The target is a winged helix-turn-helix transcriptional regulator from Streptomyces, a family best known for binding DNA; the chain shown may be one domain of it.

Target sequence: MGTLGGVTTAENDPRAPFEQLADDLREQIRSGDIAPGQKLPSVRELTERLGFASATVQKALRVLRGEGWIFTTGRGSFAHDPESPYGGSAPPVTAEQFAELKDQLTALTERVRSLEQRLPEHSGT

The binder is a nanobody, numbered straight along its chain, not by an antibody scheme.

Starting design: QVQLQESGGGLVQAGGSLRLSCAASGSDLSTSHMGWYRQAPGKQREFVAISLIRGANYAGSVKGRFTISRDNAKNTVYLQMNSLEPEDTAVYYCNVQKSLVQYWGQGTQVTVSA

Backbone model:
Amino acid sequence: MGTLGGVTTAENDPRAPFEQLADDLREQIRSGDIAPGQKLPSVRELTERLGFASATVQKALRVLRGEGWIFTTGRGSFAHDPESPYGGSAPPVTAEQFAELKDQLTALTERVRSLEQRLPEHSGT
Amino acid sequence: QVQLQESGGGLVQAGGSLRLSCAASGSDLSTSHMGWYRQAPGKQREFVAISLIRGANYAGSVKGRFTISRDNAKNTVYLQMNSLEPEDTAVYYCNVQKSLVQYWGQGTQVTVSA
């Protein structure tokens, strides 16, 4: 980020638009500008207010959800609240870490199913 | 409460430049979004540019021609508009978004003559 005469200007940012938006929203939650448990603006509102394409907004929200910074219900997306029954006390994980864990869970589930099929389950009729 | 004062609009020939300013008074706005929207006659208000906490975003029609910047010490956002075209003619509105609340200025007229 560059500074010109005491005025801050945005410089080239190598991050994709969804990463920039996710980082921005994450910082608002971290700073308290979006309070724990507070409802985030909708995809439409974020698109209209910040000028990002709808797909970009949706991807940013998916990243934040995967990291645990927000959670989603039938009423919308909400900033993480440690006191919420849906929230936890664990630190957020990255989207990459979450995807890796999901892949490991899938693989483990398949192994369990395979082992269950090899067990003698026919205990008489 | 946030109060906004816009300035810098006016009449300019195509290819020219203008710099809009919007001074905000009130609380510390360093973590707010500050930006610009515009409304041409008979059209809906449209997004122009926004200064995020870290970074900025621009409408496709102005990218490369307009530059948004801010001075957090003065709670002021600027829009440098270069290579102006007649289709940029509109009332330009300053916008501040703090804690998900939006504040709007009264608007400043920008007219670009052919």

All three binder loops sit on a surface made from target helices (including D24, E27, Q28, R49 and L50) and loops (including T8, A10, D33, Q38, P41 and F52). In CDR1, T31 hydrogen-bonds to target D33 and H33 to D24 and Q28. In CDR2, L52 lies against D24, L50 and F52, R54 forms a salt bridge with D23, and N57 hydrogen-bonds to the backbone of L50 and G51. In CDR3, K98 pairs with D33, and L100 nestles among I34, Q38 and P41.

Structures and verdicts alike are computed estimates of interface quality, and no experiment stands behind them. Whether any of these designs really binds is unknown.

## Round 1: L52S

Q: The starting design is the baseline. L52 sits in the middle of CDR2. What happens when this leucine becomes serine?

A: The modelled interaction gets much weaker, and the baseline stays as it is. L52 rests against target D24, L50 and F52. With S52 the model settles on no trustworthy placement, so there are no new contacts to compare. A likely reason is that serine is too small and too polar to replace leucine beside L50 and F52.

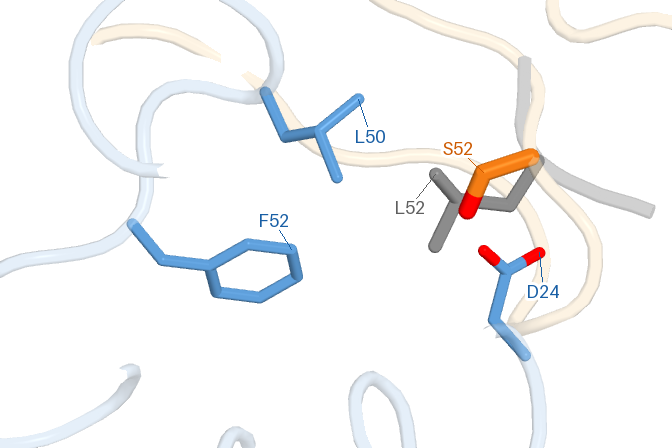
Close-up of L52S laid onto the earlier design's pose, old side chain gray, new one orange, with target residues D24, L50 and F52 in blue. Throughout, dashed lines are the polar contacts of just the one model drawn; the description keeps to bonds found in a majority of the models.

## Round 2: H33A and N57R

Q: Two mutations arrive together, H33A in CDR1 and N57R at the end of CDR2. How does the pair compare with the baseline?

A: It is a poorer predicted binder, so neither mutation is kept. H33 hydrogen-bonds to target D24 and Q28 and lies against D24 and L50; A33 keeps only a faint touch on L50. N57 hydrogen-bonds to the backbone of both L50 and G51, whereas R57 keeps the G51 bond and its contact with F52 but loses L50. Elsewhere, S99 gains a backbone hydrogen bond to Q38 as L100 loses its packing there. Alanine is probably too small and plain to do the histidine's work, but the pair doesn't show which mutation costs more.

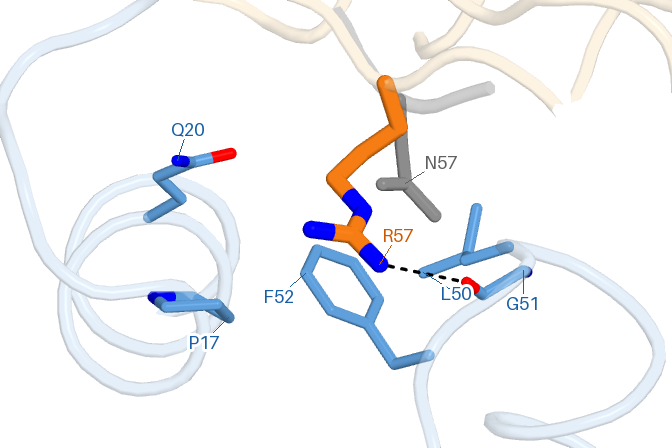
Close-up of N57R with target residues P17, Q20, L50, G51 and F52.

## Round 3: L52A

Q: The baseline is still the starting design. Alanine is smaller than leucine but, unlike serine, still nonpolar. How does L52A fare?

A: Predicted affinity decreases by a wide margin, and L52 stays. Again the leucine's contacts with target D24, L50 and F52 have no reliable counterpart, because the model commits to no placement for A52. Since alanine is nonpolar, polarity alone can't account for the failures here; lost side-chain size is the likelier common thread.

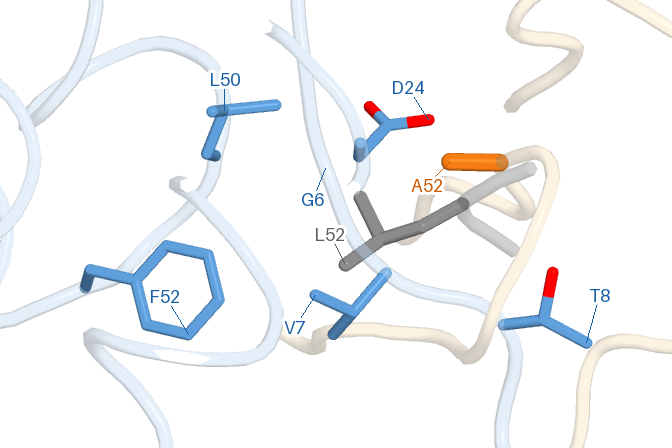
Close-up of L52A with target residues G6, V7, T8, D24, L50 and F52.

## Round 4: S99Y

Q: S99 lies in CDR3, next to L100. What does a large aromatic side chain do there?

A: S99Y is inferior by the score, and the baseline is unchanged. The serine makes only light contact with target D33 and Q38. Y99 does far more: it packs against I34, Q38, L40 and P41, its side chain hydrogen-bonds to the backbone of K39, and its own backbone bonds to R49. Yet L100 loses its packing on I34 and Q38. The bulky tyrosine may be taking space the leucine was using, so new contacts come partly at a neighbor's expense.

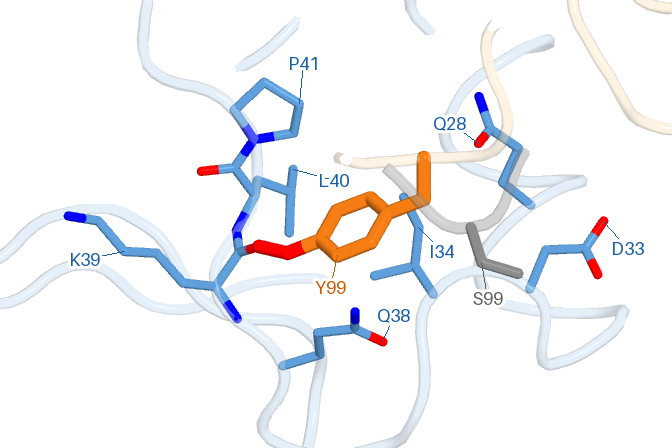
Close-up of S99Y with target residues Q28, D33, I34, Q38, K39, L40 and P41.

## Round 5: A56I

Q: A56 is near the end of CDR2. What follows from swapping this small residue for isoleucine?

A: The modelled interaction gets stronger, and A56I is carried into the new baseline. A56 only grazes target A10 and Q20. I56 packs on A10, and its backbone hydrogen-bonds to Q20. R54 also gains packing on D23 and E27, and Q97 a hydrogen bond to R49. The larger nonpolar side chain plausibly covers A10 better than alanine did.

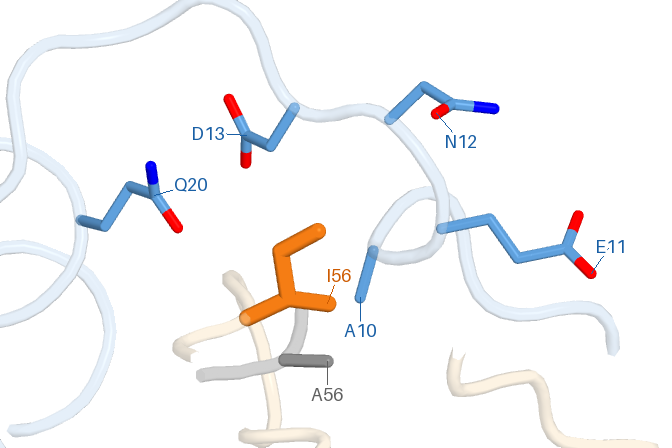
Close-up of A56I with target residues A10, E11, N12, D13 and Q20.

## Round 6: D28Y and N57Y

Q: On the baseline with I56, tyrosine goes in at two places: D28, in CDR1, and N57, in CDR2. What is the result?

A: This is a far poorer predicted binder, and both mutations are dropped. D28 has no steady contact with the target, while N57 holds the backbone of L50 and G51 and touches F52. The double mutant gets no dependable placement, so its contacts can't be read. Losing the asparagine's polar grip is a plausible cause, though the pair leaves the blame unassigned.

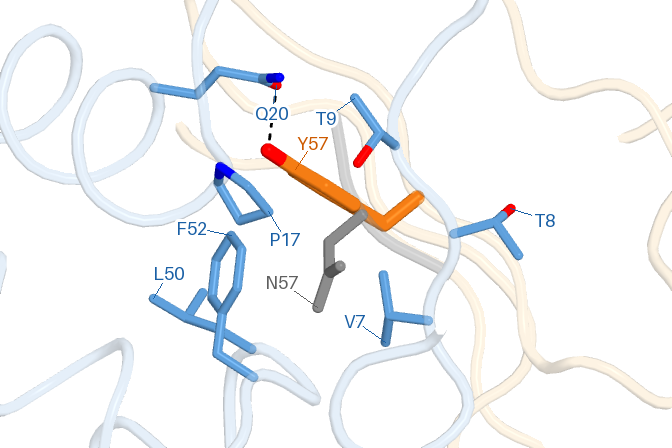
Close-up of N57Y with target residues V7, T8, T9, P17, Q20, L50 and F52.

## Round 7: N57R

Q: N57R now stands alone, on the baseline with I56. What does it do by itself?

A: Predicted affinity decreases greatly, and N57 remains. The arginine still hydrogen-bonds to the backbone of target G51 and still packs on F52, but the bond to L50's backbone is gone. The losses spread: R54 gives up its packing and salt bridge with D23, and I56 its backbone bond to Q20. Arginine's greater size probably makes it a poor stand-in for the compact asparagine.

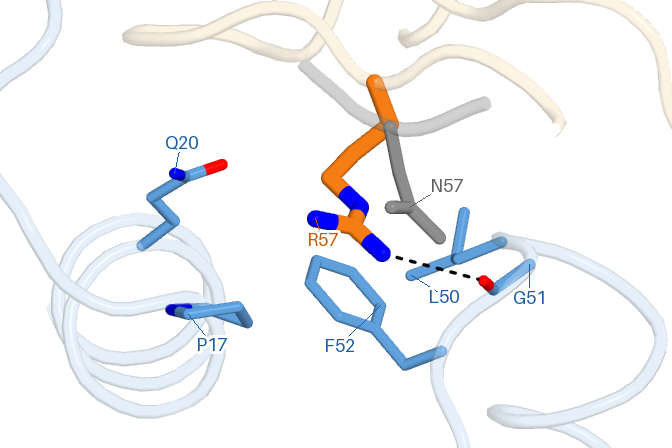
Close-up of N57R with target residues P17, Q20, L50, G51 and F52.

## Round 8: L52W and L100F

Q: Two leucines become aromatic, L52W in CDR2 and L100F in CDR3. Does the added bulk help the baseline?

A: No; the pair is far inferior by the score, and both leucines stay. L52 packs on target D24, L50 and F52, and L100 on I34 and P41. Neither new side chain has a reliable placement. Both replacements are nonpolar, so excess size is a reasonable suspicion, but either mutation could be responsible.

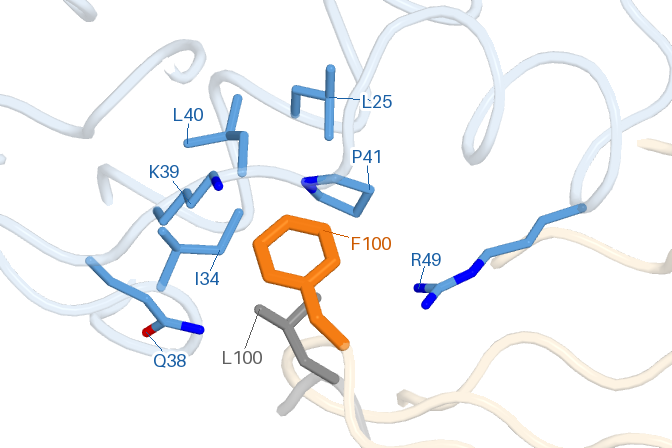
Close-up of L100F with target residues L25, I34, Q38, K39, L40, P41 and R49.

## Round 9: R54H and G55S

Q: Neighbors in CDR2 change together: R54H and G55S. How does the pair rate?

A: It is a better predicted binder, and both mutations join the baseline beside I56. R54 has salt bridges with target D23 and E27 and a backbone bond to R15, but also sits near R30, which has the same charge. H54 keeps a hydrogen bond to D23 and packing on E27. G55 has only light contacts, while S55 packs on Q20. Some contacts vanish, including I56's backbone bond to Q20 and Q102's packing on R49, so the tally doesn't plainly explain the gain. Less repulsion from R30 may contribute, but the two mutations can't be credited separately.

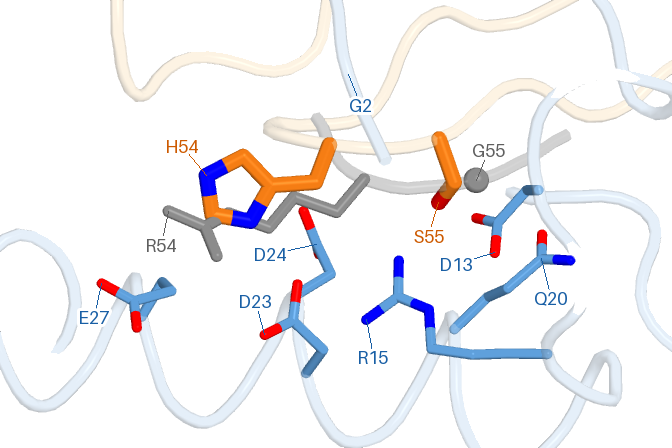
Close-up of R54H and G55S with target residues G2, D13, R15, Q20, D23, D24 and E27.

## Round 10: T31R and H33F

Q: The baseline now carries H54, S55 and I56. In CDR1, T31 becomes arginine and H33 becomes phenylalanine. What changes?

A: The modelled interaction gets stronger again, and both mutations are kept. T31 had one hydrogen bond, to target D33. R31 forms a salt bridge with D33, bonds to and packs on the target's S31, and makes a backbone bond to Q28. H33 gives up its hydrogen bonds to D24 and Q28; F33 instead packs on L25, Q28 and L50. H54 gains backbone bonds to R15 and D24, though Q97 loses its bond to R49 and L100 its packing on Q38. Opposite charges at D33 and an aromatic ring beside leucines both make chemical sense, but the credit is shared.

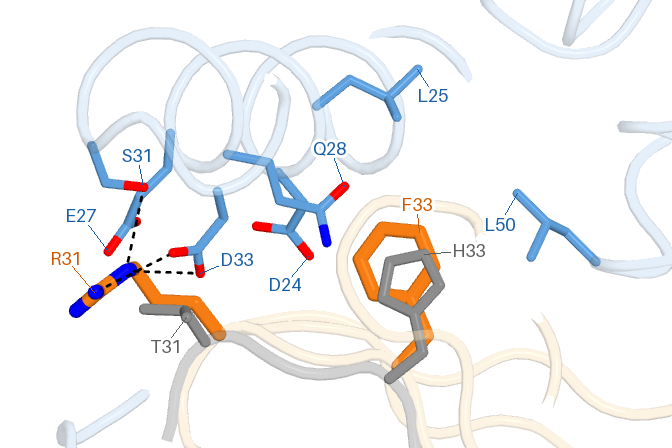
Close-up of T31R and H33F with target residues D24, L25, E27, Q28, S31, D33 and L50.

## Round 11: L52R and S55D

Q: The baseline now has R31, F33, H54, S55 and I56. Two charged residues enter CDR2, L52R and S55D. With what effect?

A: Predicted affinity decreases sharply, and both are rejected. L52 packs on target L21, D24 and F52. S55 hydrogen-bonds to R15 and D24 through its side chain, bonds to D24 through its backbone, and packs on Q20. No credible placement emerges for the double mutant. Arginine is a poor match for L21 and F52, and aspartate would face D24 with like charge; either could be at fault.

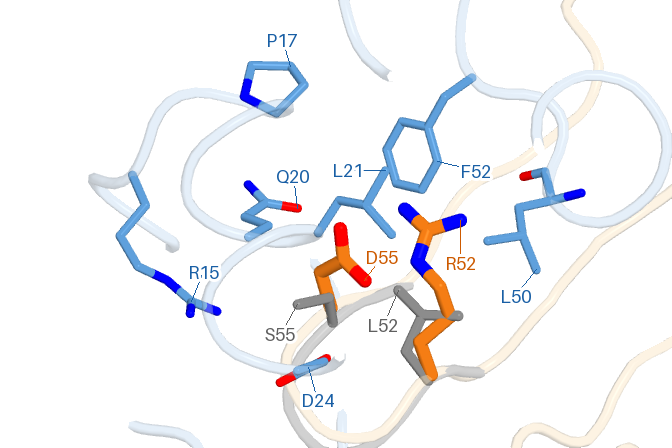
Close-up of L52R and S55D laid onto the earlier design's pose, with target residues R15, P17, Q20, L21, D24, L50 and F52.

## Round 12: F33W and S99G

Q: F33W puts a larger aromatic ring in CDR1, and S99G strips a side chain from CDR3. Where does the pair land?

A: Roughly level with the baseline, by prediction, so the baseline stands. F33 packs on target L25, Q28 and L50. W33 reaches L21, D24, L25, L46 and L50 and hydrogen-bonds to D24. G99 loses the serine's bond to D33's backbone but keeps the backbone bond to Q38. R31 loses its backbone bond to Q28, and H54 its backbone bonds to R15 and D24. Gains and losses may simply offset each other.

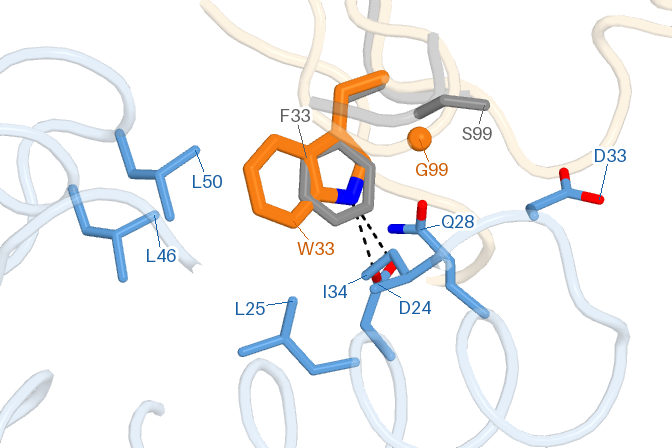
Close-up of F33W and S99G with target residues D24, L25, Q28, D33, I34, L46 and L50.

## Round 13: I53Y and I56E

Q: Two CDR2 isoleucines are replaced, I53Y and I56E. How does the baseline compare with this version?

A: The baseline is far superior by the score and is retained. Y53 keeps every contact I53 had: a backbone bond to target D24 and packing on D24 and E27. I56 packs on T8, T9 and A10, but E56 only on A10. H54 loses its bond to E27, and S55 its bonds to R15 and, through its backbone, D24. A charged glutamate is probably less at home against A10 than isoleucine, though I53Y can't be cleared.

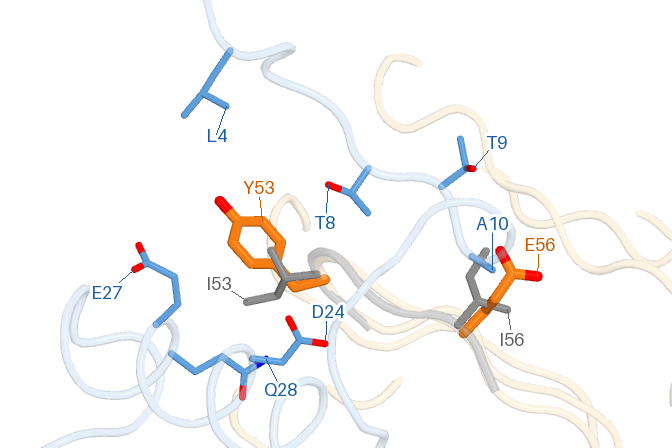
Close-up of I53Y and I56E with target residues L4, T8, T9, A10, D24, E27 and Q28.

## Round 14: S32T and F33W

Q: F33W returns, this time with its CDR1 neighbor S32 changed to threonine. Does the new partner matter?

A: The prediction barely moves, and the baseline is kept. S32 only brushes target Q28, and T32 has no steady contact. W33 again packs on L21, D24, L25, L46 and L50 and bonds to D24. Against that, R31 loses its backbone bond to Q28, H54 its backbone bond to D24, and S55 its bond to R15. Phenylalanine and tryptophan are both large and aromatic, which may be why they look interchangeable here.

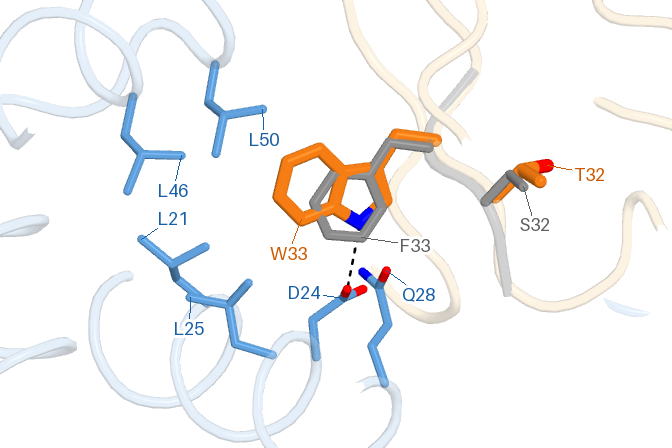
Close-up of S32T and F33W with target residues L21, D24, L25, Q28, L46 and L50.

## Round 15: I56T

Q: Isoleucine at 56 came in with an earlier round. What if it becomes the smaller, more polar threonine?

A: I56T is predicted to bind about as well as the baseline, which keeps I56. The contacts suggest a bigger change: I56 packs on target T8, T9 and A10, while T56 just grazes Q20, and S55 loses its bond to R15. Why this costs so little isn't clear from the contacts. It does suggest that lost packing at 56 isn't enough to explain the steep drop with I53Y and I56E.

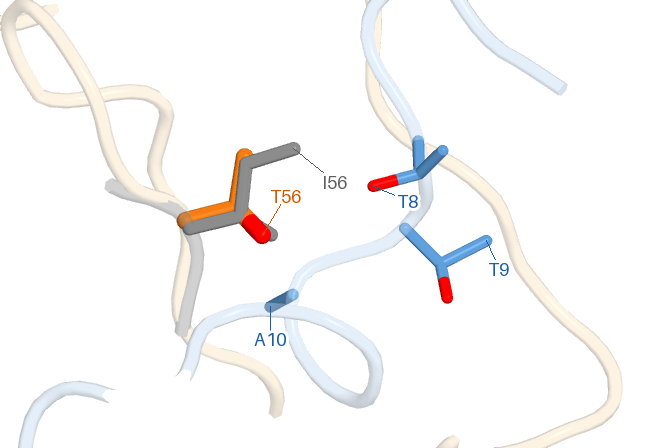
Close-up of I56T with target residues T8, T9 and A10.

## Round 16: H54N

Q: H54 sits in CDR2 close to several charged target residues. Can asparagine take its place?

A: By prediction it can, with no real change in either direction; the baseline keeps H54. Both residues make backbone hydrogen bonds to target R15 and D24. Only the histidine side chain's bond to E27 disappears. The shared backbone bonds probably matter more than that one side-chain contact.

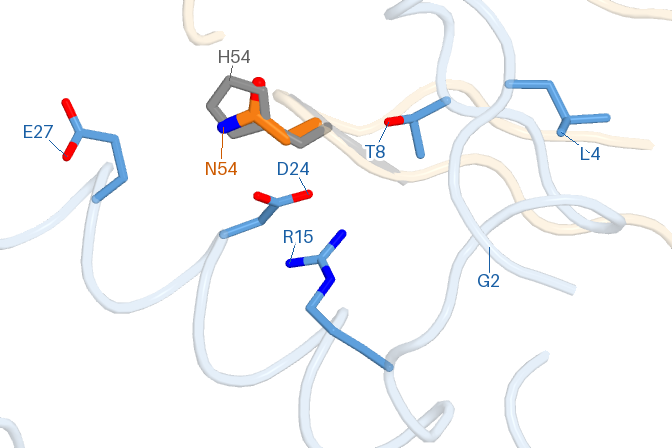
Close-up of H54N with target residues G2, L4, T8, R15, D24 and E27.

## Round 17: S55Y and N57Y

Q: Two tyrosines enter CDR2 on either side of I56, S55Y and N57Y. What do they bring?

A: They make a far poorer predicted binder, and neither is adopted. Contacts are plentiful: Y55 packs on target D13, Q20 and D24 and bonds to R15 and D23, while Y57 packs on A10, Q20 and F52 and bonds to Q20. But N57's bonds to the backbone of L50 and G51 are gone, as are S55's to D24, and the whole binder shifts on the target. Two bulky rings probably can't fit without disturbing the original arrangement.

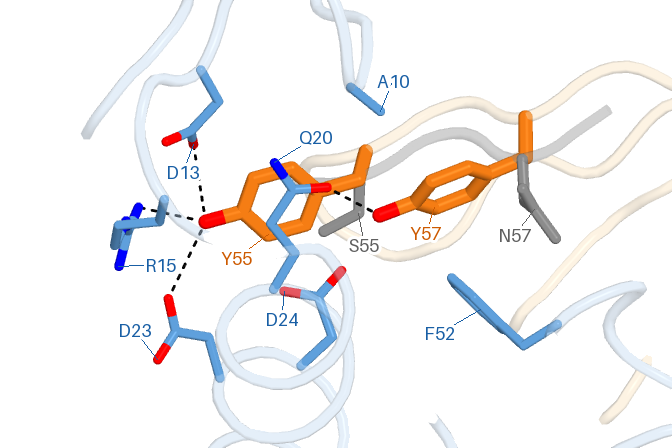
Close-up of S55Y and N57Y with target residues A10, D13, R15, Q20, D23, D24 and F52.

## The design that stands

The best design is the baseline set in the round with T31R and H33F. It carries T31R, H33F, R54H, G55S and A56I, and is a far better predicted binder than the starting design.

Final design: QVQLQESGGGLVQAGGSLRLSCAASGSDLSRSFMGWYRQAPGKQREFVAISLIHSINYAGSVKGRFTISRDNAKNTVYLQMNSLEPEDTAVYYCNVQKSLVQYWGQGTQVTVSA

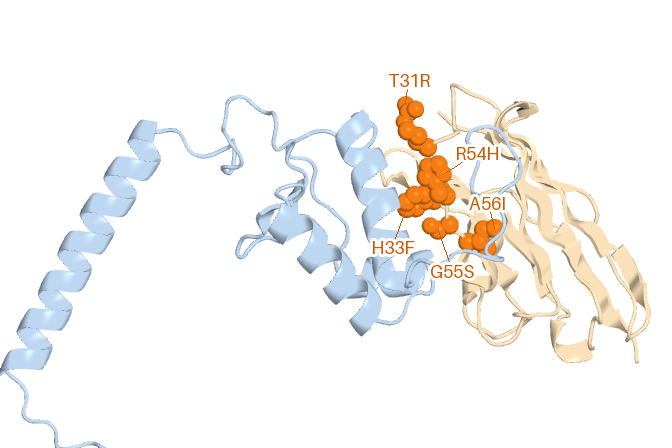
The whole final complex, target pale blue and binder pale orange, with the side chains that differ from the start shown as orange spheres.

## What this target wants from a binder

The predictions favor a CDR2 that fits closely. Position 52 wants leucine: serine and alanine each fail alone, and tryptophan and arginine fail in company. Position 57 wants asparagine, compact and polar, holding the backbone of L50 and G51. Arginine fails there alone, and every pair that alters N57 also does worse.

Position 56 is more forgiving. Isoleucine improves on alanine, yet threonine roughly matches isoleucine; glutamate appears only in a failed pair. At 54, histidine and asparagine are about equal, so a neutral polar residue seems sufficient. Serine at 55 belongs to a successful pair, while aspartate and tyrosine there appear only in poor ones.

In CDR1, position 33 favors a large aromatic side chain against L25 and L50, with phenylalanine and tryptophan about level. Arginine at 31 suits acidic D33, though its benefit was never separated from that of F33. In CDR3, small residues do best at 99: tyrosine is worse, and glycine does no evident harm alongside F33W. L100 is best left alone, with the caution that its one replacement was tested beside L52W.

What to avoid is bulk or charge forced into the close-fitting parts of CDR2, and judging a mutation by how many contacts it adds. Tyrosine at 99, and the tyrosine pair at 55 and 57, gain plenty and still score worse.